# A nanobody against 6-carboxy-5,6,7,8-tetrahydropterin synthase

A helical lysine at the edge of a hydrophobic patch marked this site on 6-carboxy-5,6,7,8-tetrahydropterin synthase from an Armatimonadota bacterium. Two loops of the starting binder, a 119-residue nanobody, met on it.

Target sequence: MYEIAIEDTFDAAHCLRDYEGSCSNLHGHTYRVRAAFRFRSLADSGLAFDFKKAKDLLKSILDHLDHKYINELSEFSIQNPSAENIARHIFDRIKDQVEQVYSVSVWETPTSCATYFEED

Starting nanobody: QVQLVESGGGLVQPGGSLRLSCAASGSTDSIISIGWYRQAPGEQRESVASMVFGVLIKYADSVKGRFTISRDNAKNTVALQMNSLKPEDTAVYYCHAFAVIDRKEYHYWGQGTQVTVSS

The predicted pose of the binder on its target:
């Protein structure tokens, strides 16, 4: 079993809503994102894992979030844009294209990380 | 801009085999995923097989073990070997590519090739 991971960042703002739907203070973050893929074998083509294509996919997904007020995106109109919900959102977008995605980790600060993963 | 051209469809008896081919041209270095969808009359188009990052493969459960996706000797051609064909496999088969160009996501479709499995 192999695991390969790539990382990127995006900058965005959010607020977390209380149980009545009210926003707290607006916060801006540079989010660090890691996507990990797991597989036993590659296609019988002799080619290696293409890190550039994987990074291009991740970048296109993060571009939707980058320099945004995340609360105004339709994906976060109800659920709070917490690190864990952002991680799941990115995971689901990758999963639509790549079955082998194992986990997405999101750091909203250098020391705070939320990971969404799915066991096969 | 990616263009996709399918070939290899036809009429075959149950238990028979066909090999579909998809030739991609244009901005092919931008292709993240390339593969096959199919659509039977009155049904939604469904994924059959795909190759992602050039090296990771996914099959629909209904075709696993019977269909094989591969690259041809030309790097811009993807093939679908279909063995042990069943009447339920009757559909128009479309080549599909998902690409990222300048951080934007694009979907490209071929015109489709008919596969008919019938006595």
């Amino acid at each position: 079993m192999y695991e390969i991971a790539i990382e990127d960042t995006f900058d965005a703002a959010h607020c977390l809503r209380d149980y009545e739907g009210s926003c707290s203070n607006l916060h801006g973050h540079t989010y660090r994102v890691r996507a990990a893929f797991r597989f036993r074998s590659l296609a019988d083509s002799g080619l290696a894992f293409d890190f550039k294509k994987a990074k291009d996919l991740l970048k296109s997904i993060l571009d939707h979030l980058d320099h945004k007020y995340i609360n105004e995106l339709s994906e976060f109109s109800i659920q709070n844009p917490s690190a864990e919900n952002i991680a799941r959102h990115i995971f689901d977008r990758i999963k639509d294209q790549v079955e082998q995605v194992y986990s997405v980790s999101v750091w909203e600060t250098p020391t705070s990380c939320a990971t969404y993963f799915e066991e096969d | 801009q990616v263009q996709l051209v399918e070939s290899g469809g036809g009429l075959v008896q149950p238990g028979g085999s066909l090999r579909l081919s998809c030739a991609a041209s244009g901005s092919t270095d931008s292709i993240i995923s390339i593969g096959w969808y199919r659509q039977a009359p009155g049904e939604q188009r469904e994924s059959v097989a795909s190759m992602v990052f050039g090296v990771l493969i996914k099959y629909a459960d209904s075709v696993k073990g019977r269909f094989t996706i591969s690259r041809d000797n030309a790097k811009n051609t993807v093939a679908l070997q279909m063995n042990s064909l069943k009447p339920e496999d009757t559909a128009v088969y479309y080549c599909h590519a998902f690409a990222v160009i300048d951080r934007k996501e694009y979907h490209y479709w071929g015109q489709g090739t008919q596969v008919t499995v019938s006595s």

Numbering is sequential along each chain and follows no antibody scheme. Every structure and outcome here was computed, with no affinity measurement behind it.

The lysine, target Lys53, hydrogen-bonded to the backbone of CDR1. CDR2 covered the adjoining hydrophobic patch and its flanking loops, while CDR3 lay along the helix carrying target Ser60. Each mutant was made from, and compared with, the best design so far, called the template.

## CDR2 and the hydrophobic patch

Val55Gly was predicted to be severely damaging. Binder Val55 had rested against target Leu42 and Leu47 and shared a main-chain hydrogen bond with target Ala43, whereas the mutant could not be placed reliably. Glycine probably both removed the cover for the leucines and loosened the backbone that made the bond.

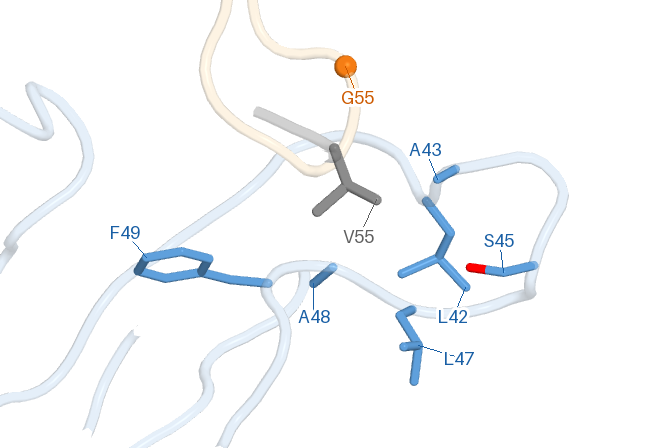
Val55Gly near target Leu42, Ala43 and Leu47, with the old side chain gray, the new one orange and target residues blue. These views use one predicted model apiece and draw its polar contacts as dashes; the text follows the consensus of the predictions, so the two can differ.

Val52Pro underperformed the starting design in silico. Proline touched target Val98 just as valine had, and binder Leu56 gained a contact with target Phe49. These contacts did not explain the decline.

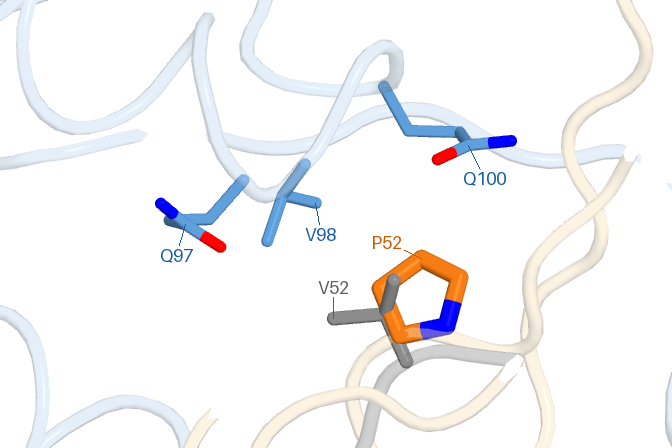
Val52Pro beside target Gln97, Val98 and Gln100.

Gly54Tyr/Ile57Phe was predicted to be tolerated, with no net gain. Binder Gly54 had only grazed target Ser45 and Leu47, while the tyrosine reached target Lys53. Binder Phe57 kept the isoleucine's contact with target Ala43 and its backbone hydrogen bond to target Gln100, and binder Lys58 gained a bond to the backbone of target Asp96. Neither change was carried forward.

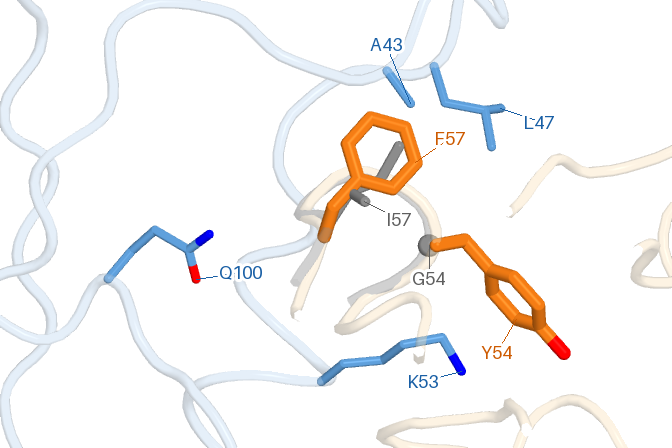
Gly54Tyr/Ile57Phe with target Ala43, Leu47, Lys53 and Gln100.

## The polar rim

The predicted effect of Ser33Leu was negative. This CDR1 serine had hardly reached target Gln97. Leucine packed against it and binder Leu56 picked up target Phe49, but binder Val100 lost target Asp56. Shifts in both other loops suggested that the extra bulk altered how the nanobody sat.

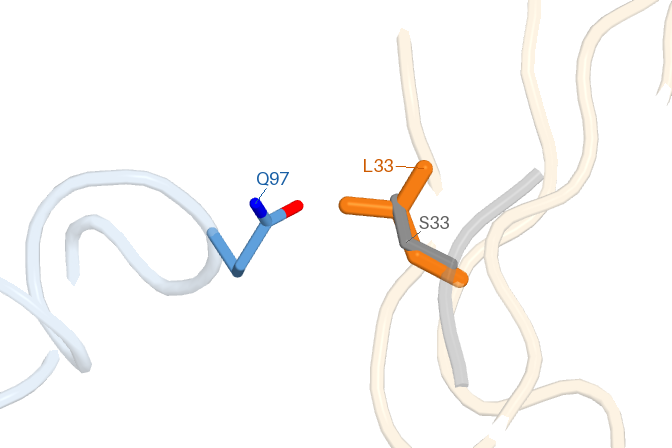
Ser33Leu next to target Gln97.

Arg103Met, in CDR3, was predicted to be harmless but no improvement. Arginine had lain against target Lys59 and formed a salt bridge with target Asp63, and methionine retained only the lysine contact. Losing the bridge may have been offset by removing a positive charge beside that lysine. The template kept its arginine.

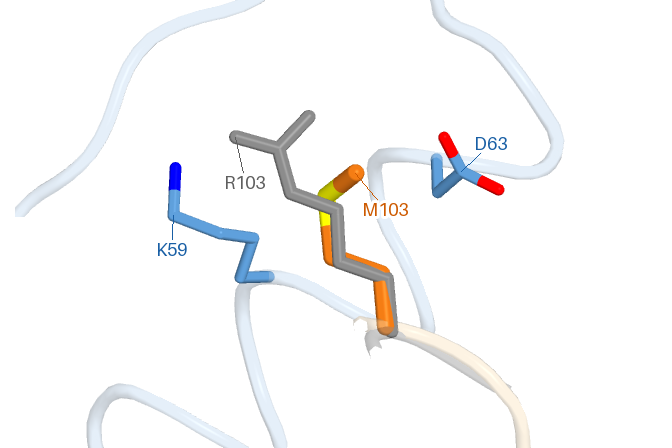
Arg103Met with target Lys59 and Asp63.

Lys58Thr outperformed the starting design in silico and became the template. Threonine preserved the contact with target Glu99 and added a hydrogen bond to target Gln100, although two packing contacts were lost: binder Val100 with target Asp56, and binder Glu105 with target Ser60. A short hydroxyl-bearing side chain gives up little freedom when it bonds, which may have suited this loop better than a flexible lysine.

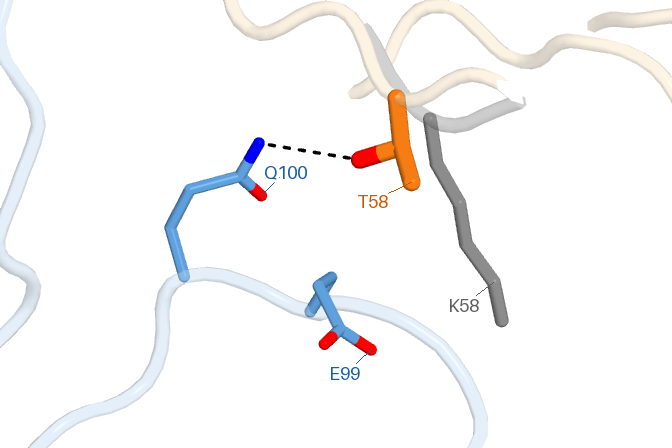
Lys58Thr beside target Glu99 and Gln100.

## Around target Val98 and Lys53

Val52Pro, now made alongside Thr58, was predicted to be very harmful. Valine had contacted target Val98, but no dependable complex emerged with proline. Proline restricts the backbone and removes an amide hydrogen, which this version of CDR2 may have accommodated poorly.

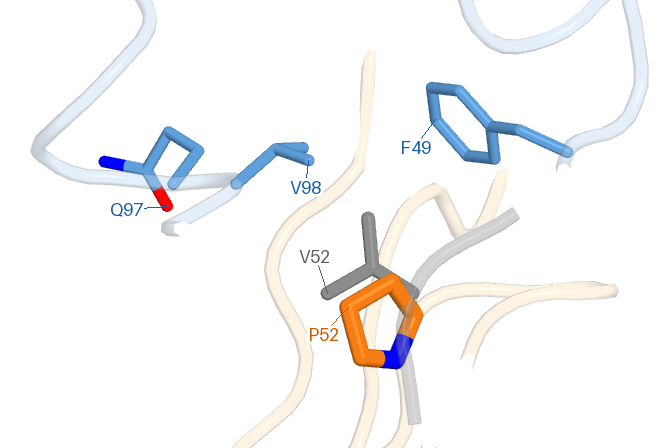
Val52Pro with target Phe49, Gln97 and Val98.

Asp29Phe had a strongly negative predicted effect. The backbone of binder Asp29 had hydrogen-bonded to target Lys53, and the mutant had no trustworthy placement. Any residue could in principle supply that bond, so the aspartate may have mattered by shaping CDR1 or by offering negative charge near the lysine.

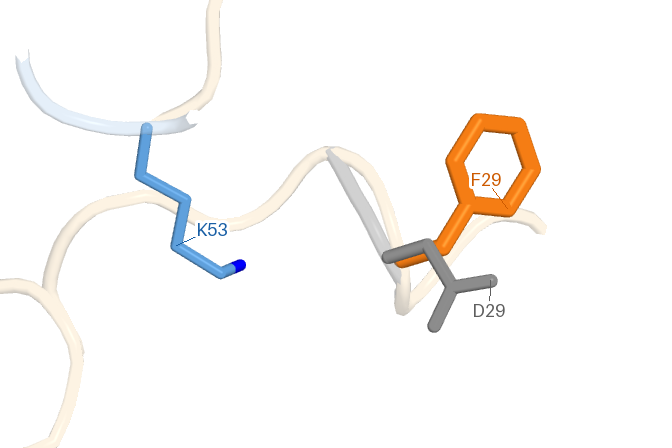
Asp29Phe overlaid on the template's pose, near target Lys53.

Thr58Tyr/Val100Arg underperformed by a wide margin in silico. In the template, binder Thr58 engaged target Glu99 and Gln100, and binder Val100 touched target Ser60. The mutant's position on the target was uncertain. Either larger side chain could have crowded the interface, and neither was tested alone.

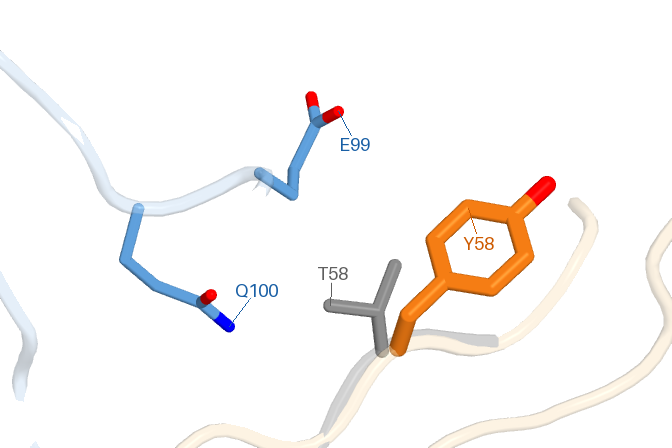
Thr58Tyr superimposed on the template's pose, with target Glu99 and Gln100.

Phe53Leu was predicted to be damaging. The binder's ring had contacted target Phe37, Phe49, Lys53, Ala54, Leu57 and Val98. Leucine gained a main-chain hydrogen bond with target Asp50 but no longer reached target Phe37 or Leu57. Binder Asp29 also lost its bond to target Lys53, and binder Val55 lost its hold on target Leu42 and Ala43. The smaller side chain apparently filled the patch less well and displaced neighbouring contacts, at a cost the new bond did not repay.

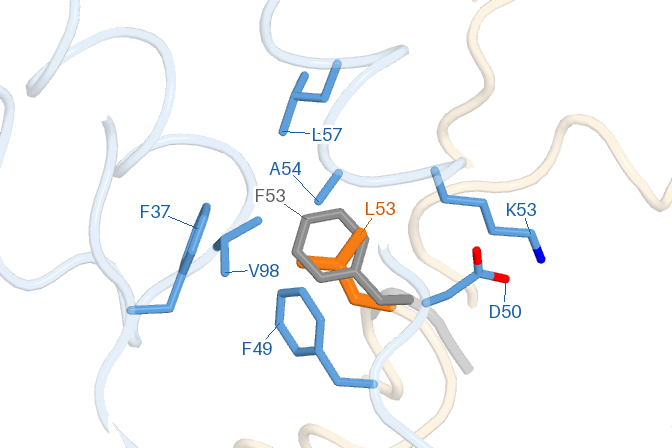
Phe53Leu among target Phe37, Phe49, Asp50, Lys53, Leu57 and Val98.

Val52Pro/Ile57Leu was predicted to be advantageous, and both changes joined Thr58 in the template. Binder Pro52 still touched target Val98, and binder Leu57 kept the contact with target Ala43 and the backbone bond to target Gln100. Binder Val55 lost a contact with target Phe49, so the contacts offered no clear reason for the gain. Proline alone had fared very badly on the same template, which suggested that its effect depended on binder residue 57. Ile57Leu was never tested by itself.

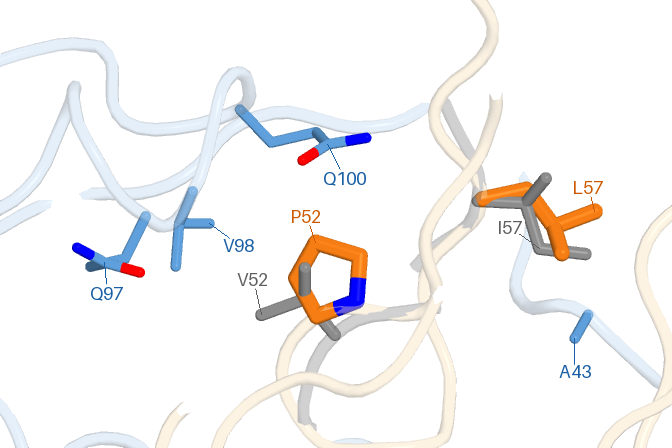
Val52Pro/Ile57Leu with target Ala43, Gln97, Val98 and Gln100.

## The edges at target Ser60 and Ala43

For Glu105Gln the predicted effect was positive, and the change was carried forward. Both binder side chains packed against target Ser60 and hydrogen-bonded to it, so the contacts did not distinguish them. The target helix also carries Asp56 and Asp63, and a neutral amide may have kept the bond while easing repulsion from that acidic face.

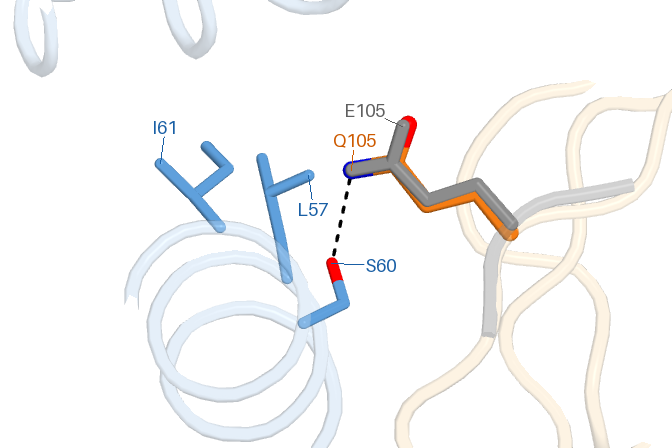
Glu105Gln against target Leu57, Ser60 and Ile61.

Leu57Thr in the binder was predicted to be neutral and was not adopted. Threonine gave up the packing against target Ala43 but preserved the backbone hydrogen bond to target Gln100. That packing therefore seemed dispensable here, and binder Pro52 did not appear to need leucine specifically.

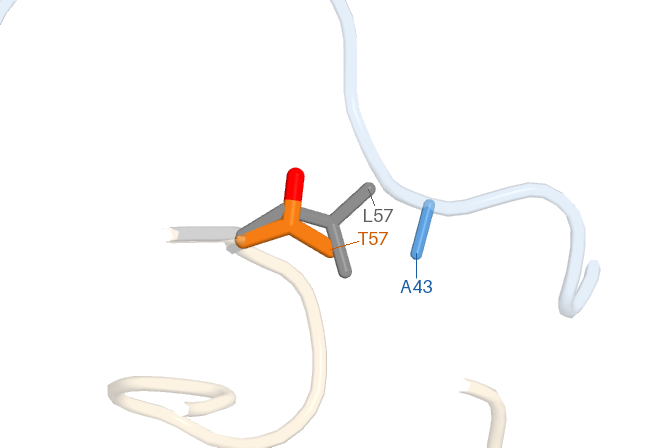
Binder Leu57Thr beside target Ala43.

## CDR1 and the surface around target Phe39

Ser33Phe was predicted to be highly damaging. Where serine had just brushed target Gln97, phenylalanine left the nanobody without a credible docked position. Together with the earlier leucine mutant, this pointed to limited room at binder position 33.

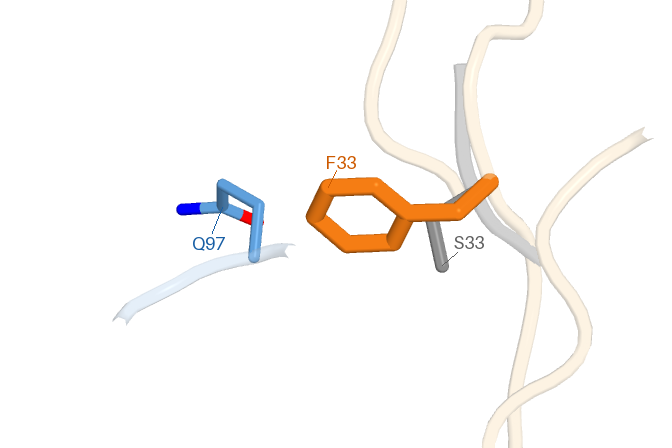
Ser33Phe laid onto the template's pose, next to target Gln97.

Leu56Phe was predicted to be tolerated, roughly matching the template. Leucine had touched target Phe39 and Gln100, and the ring extended this to target Phe37, Leu42, Phe49 and Val98. Binder Val55 also gained target Phe49, and binder Arg103 formed a salt bridge with target Asp63. Why the broader contact brought no benefit was unclear, and leucine stayed.

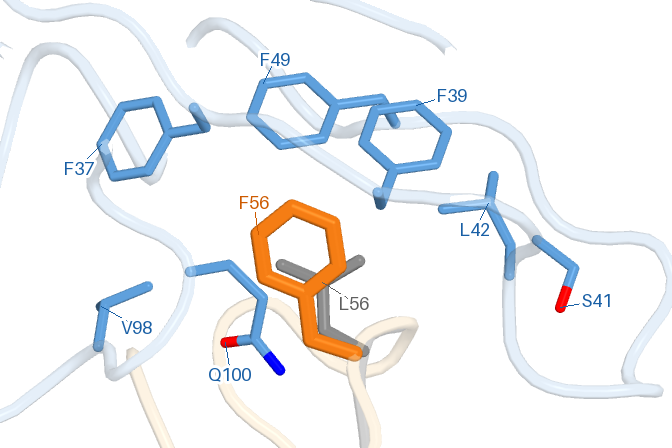
Leu56Phe among target Phe37, Phe39, Leu42, Phe49, Val98 and Gln100.

Asp29Phe, made on the updated template, greatly underperformed in silico. Once more, a complex with a backbone bond from binder Asp29 to target Lys53 gave way to one that could not be modelled with confidence. The intervening changes in CDR2 and CDR3 had not made the ring acceptable.

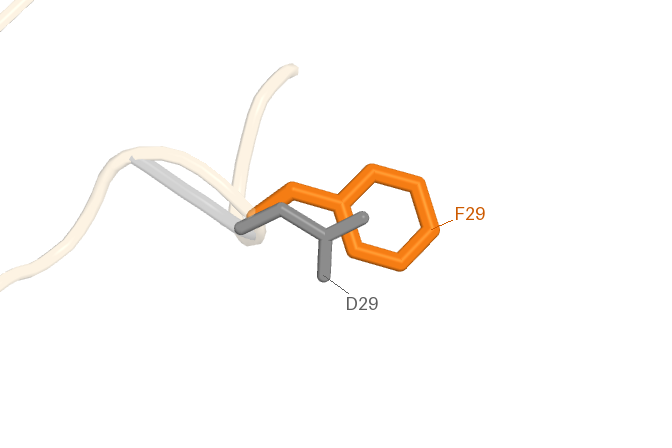
Asp29Phe overlaid on the template's pose, with no target residue near enough to draw.

Ser33Gln/Leu56His was predicted to be markedly harmful. Binder Gln33 made a new hydrogen bond to target Gln97, and binder His56 bonded to the backbone of target Ala48 while still touching target Phe39 and Gln100. Binder Val55, however, lost target Leu42 and Leu47 and traded its main-chain bond with target Ala43 for simple packing. The new polar bonds seemed to come at the expense of that valine's seating, though the blame could not be assigned to either change.

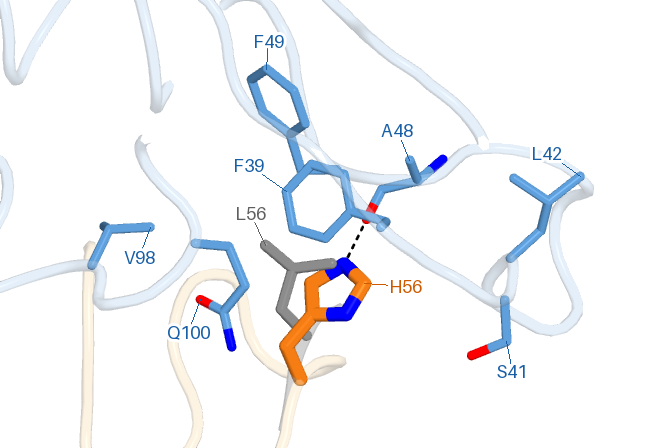
Leu56His with target Phe39, Leu42, Ala48 and Gln100.

Ile31Met had a large negative predicted effect. Both residues made the same backbone hydrogen bond to target Lys53, leaving the result unexplained by contacts. The branched isoleucine may have supported the shape of CDR1.

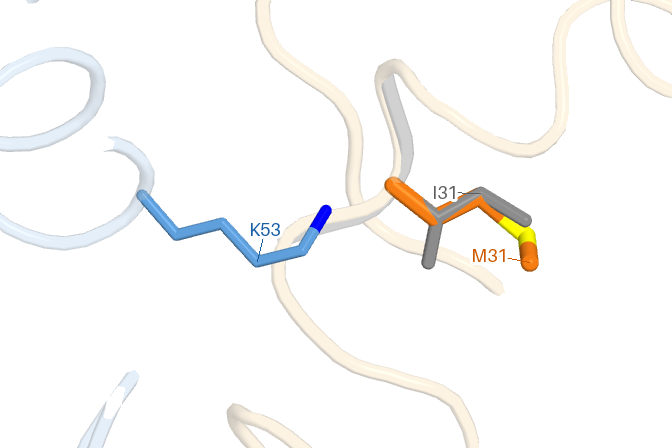
Ile31Met near target Lys53.

## The whole interface

The best design was Val52Pro/Ile57Leu/Lys58Thr/Glu105Gln. It far outperformed the starting nanobody in silico, and its interface was predicted with confidence.

Final nanobody: QVQLVESGGGLVQPGGSLRLSCAASGSTDSIISIGWYRQAPGEQRESVASMPFGVLLTYADSVKGRFTISRDNAKNTVALQMNSLKPEDTAVYYCHAFAVIDRKQYHYWGQGTQVTVSS

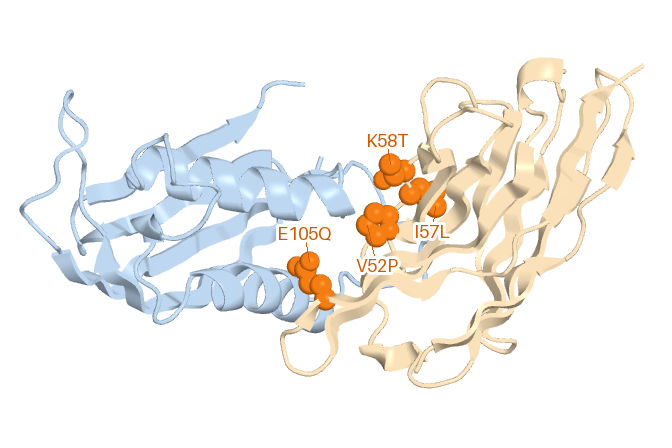
The final complex, with the target pale blue, the binder pale orange and the side chains of Val52Pro/Ile57Leu/Lys58Thr/Glu105Gln as orange spheres.

The predictions favored a hydrophobic CDR2 at the centre of the interface. Binder position 53 did better with an aromatic ring spanning the patch around target Phe37, Phe49 and Val98, and position 55 with a valine covering target Leu42 and Leu47 while its backbone bonded to target Ala43. Binder position 56 accepted leucine or phenylalanine. Position 57 kept its backbone bond to target Gln100 with several side chains, but proline at 52 was favored only with leucine or threonine there in place of isoleucine.

At the rim, the predictions preferred neutral hydrogen-bonding side chains: binder Thr58 for target Gln100 and binder Gln105 for target Ser60. The salt bridge from binder Arg103 appeared optional. In CDR1 they favored keeping Asp29 and Ile31, whose backbones met target Lys53, and a small residue at 33. They argued against added bulk at binder positions 29 and 33, methionine at 31, glycine at 55, enlarging 58 and 100 together, and any new hydrogen bond gained at the cost of CDR2's hydrophobic packing.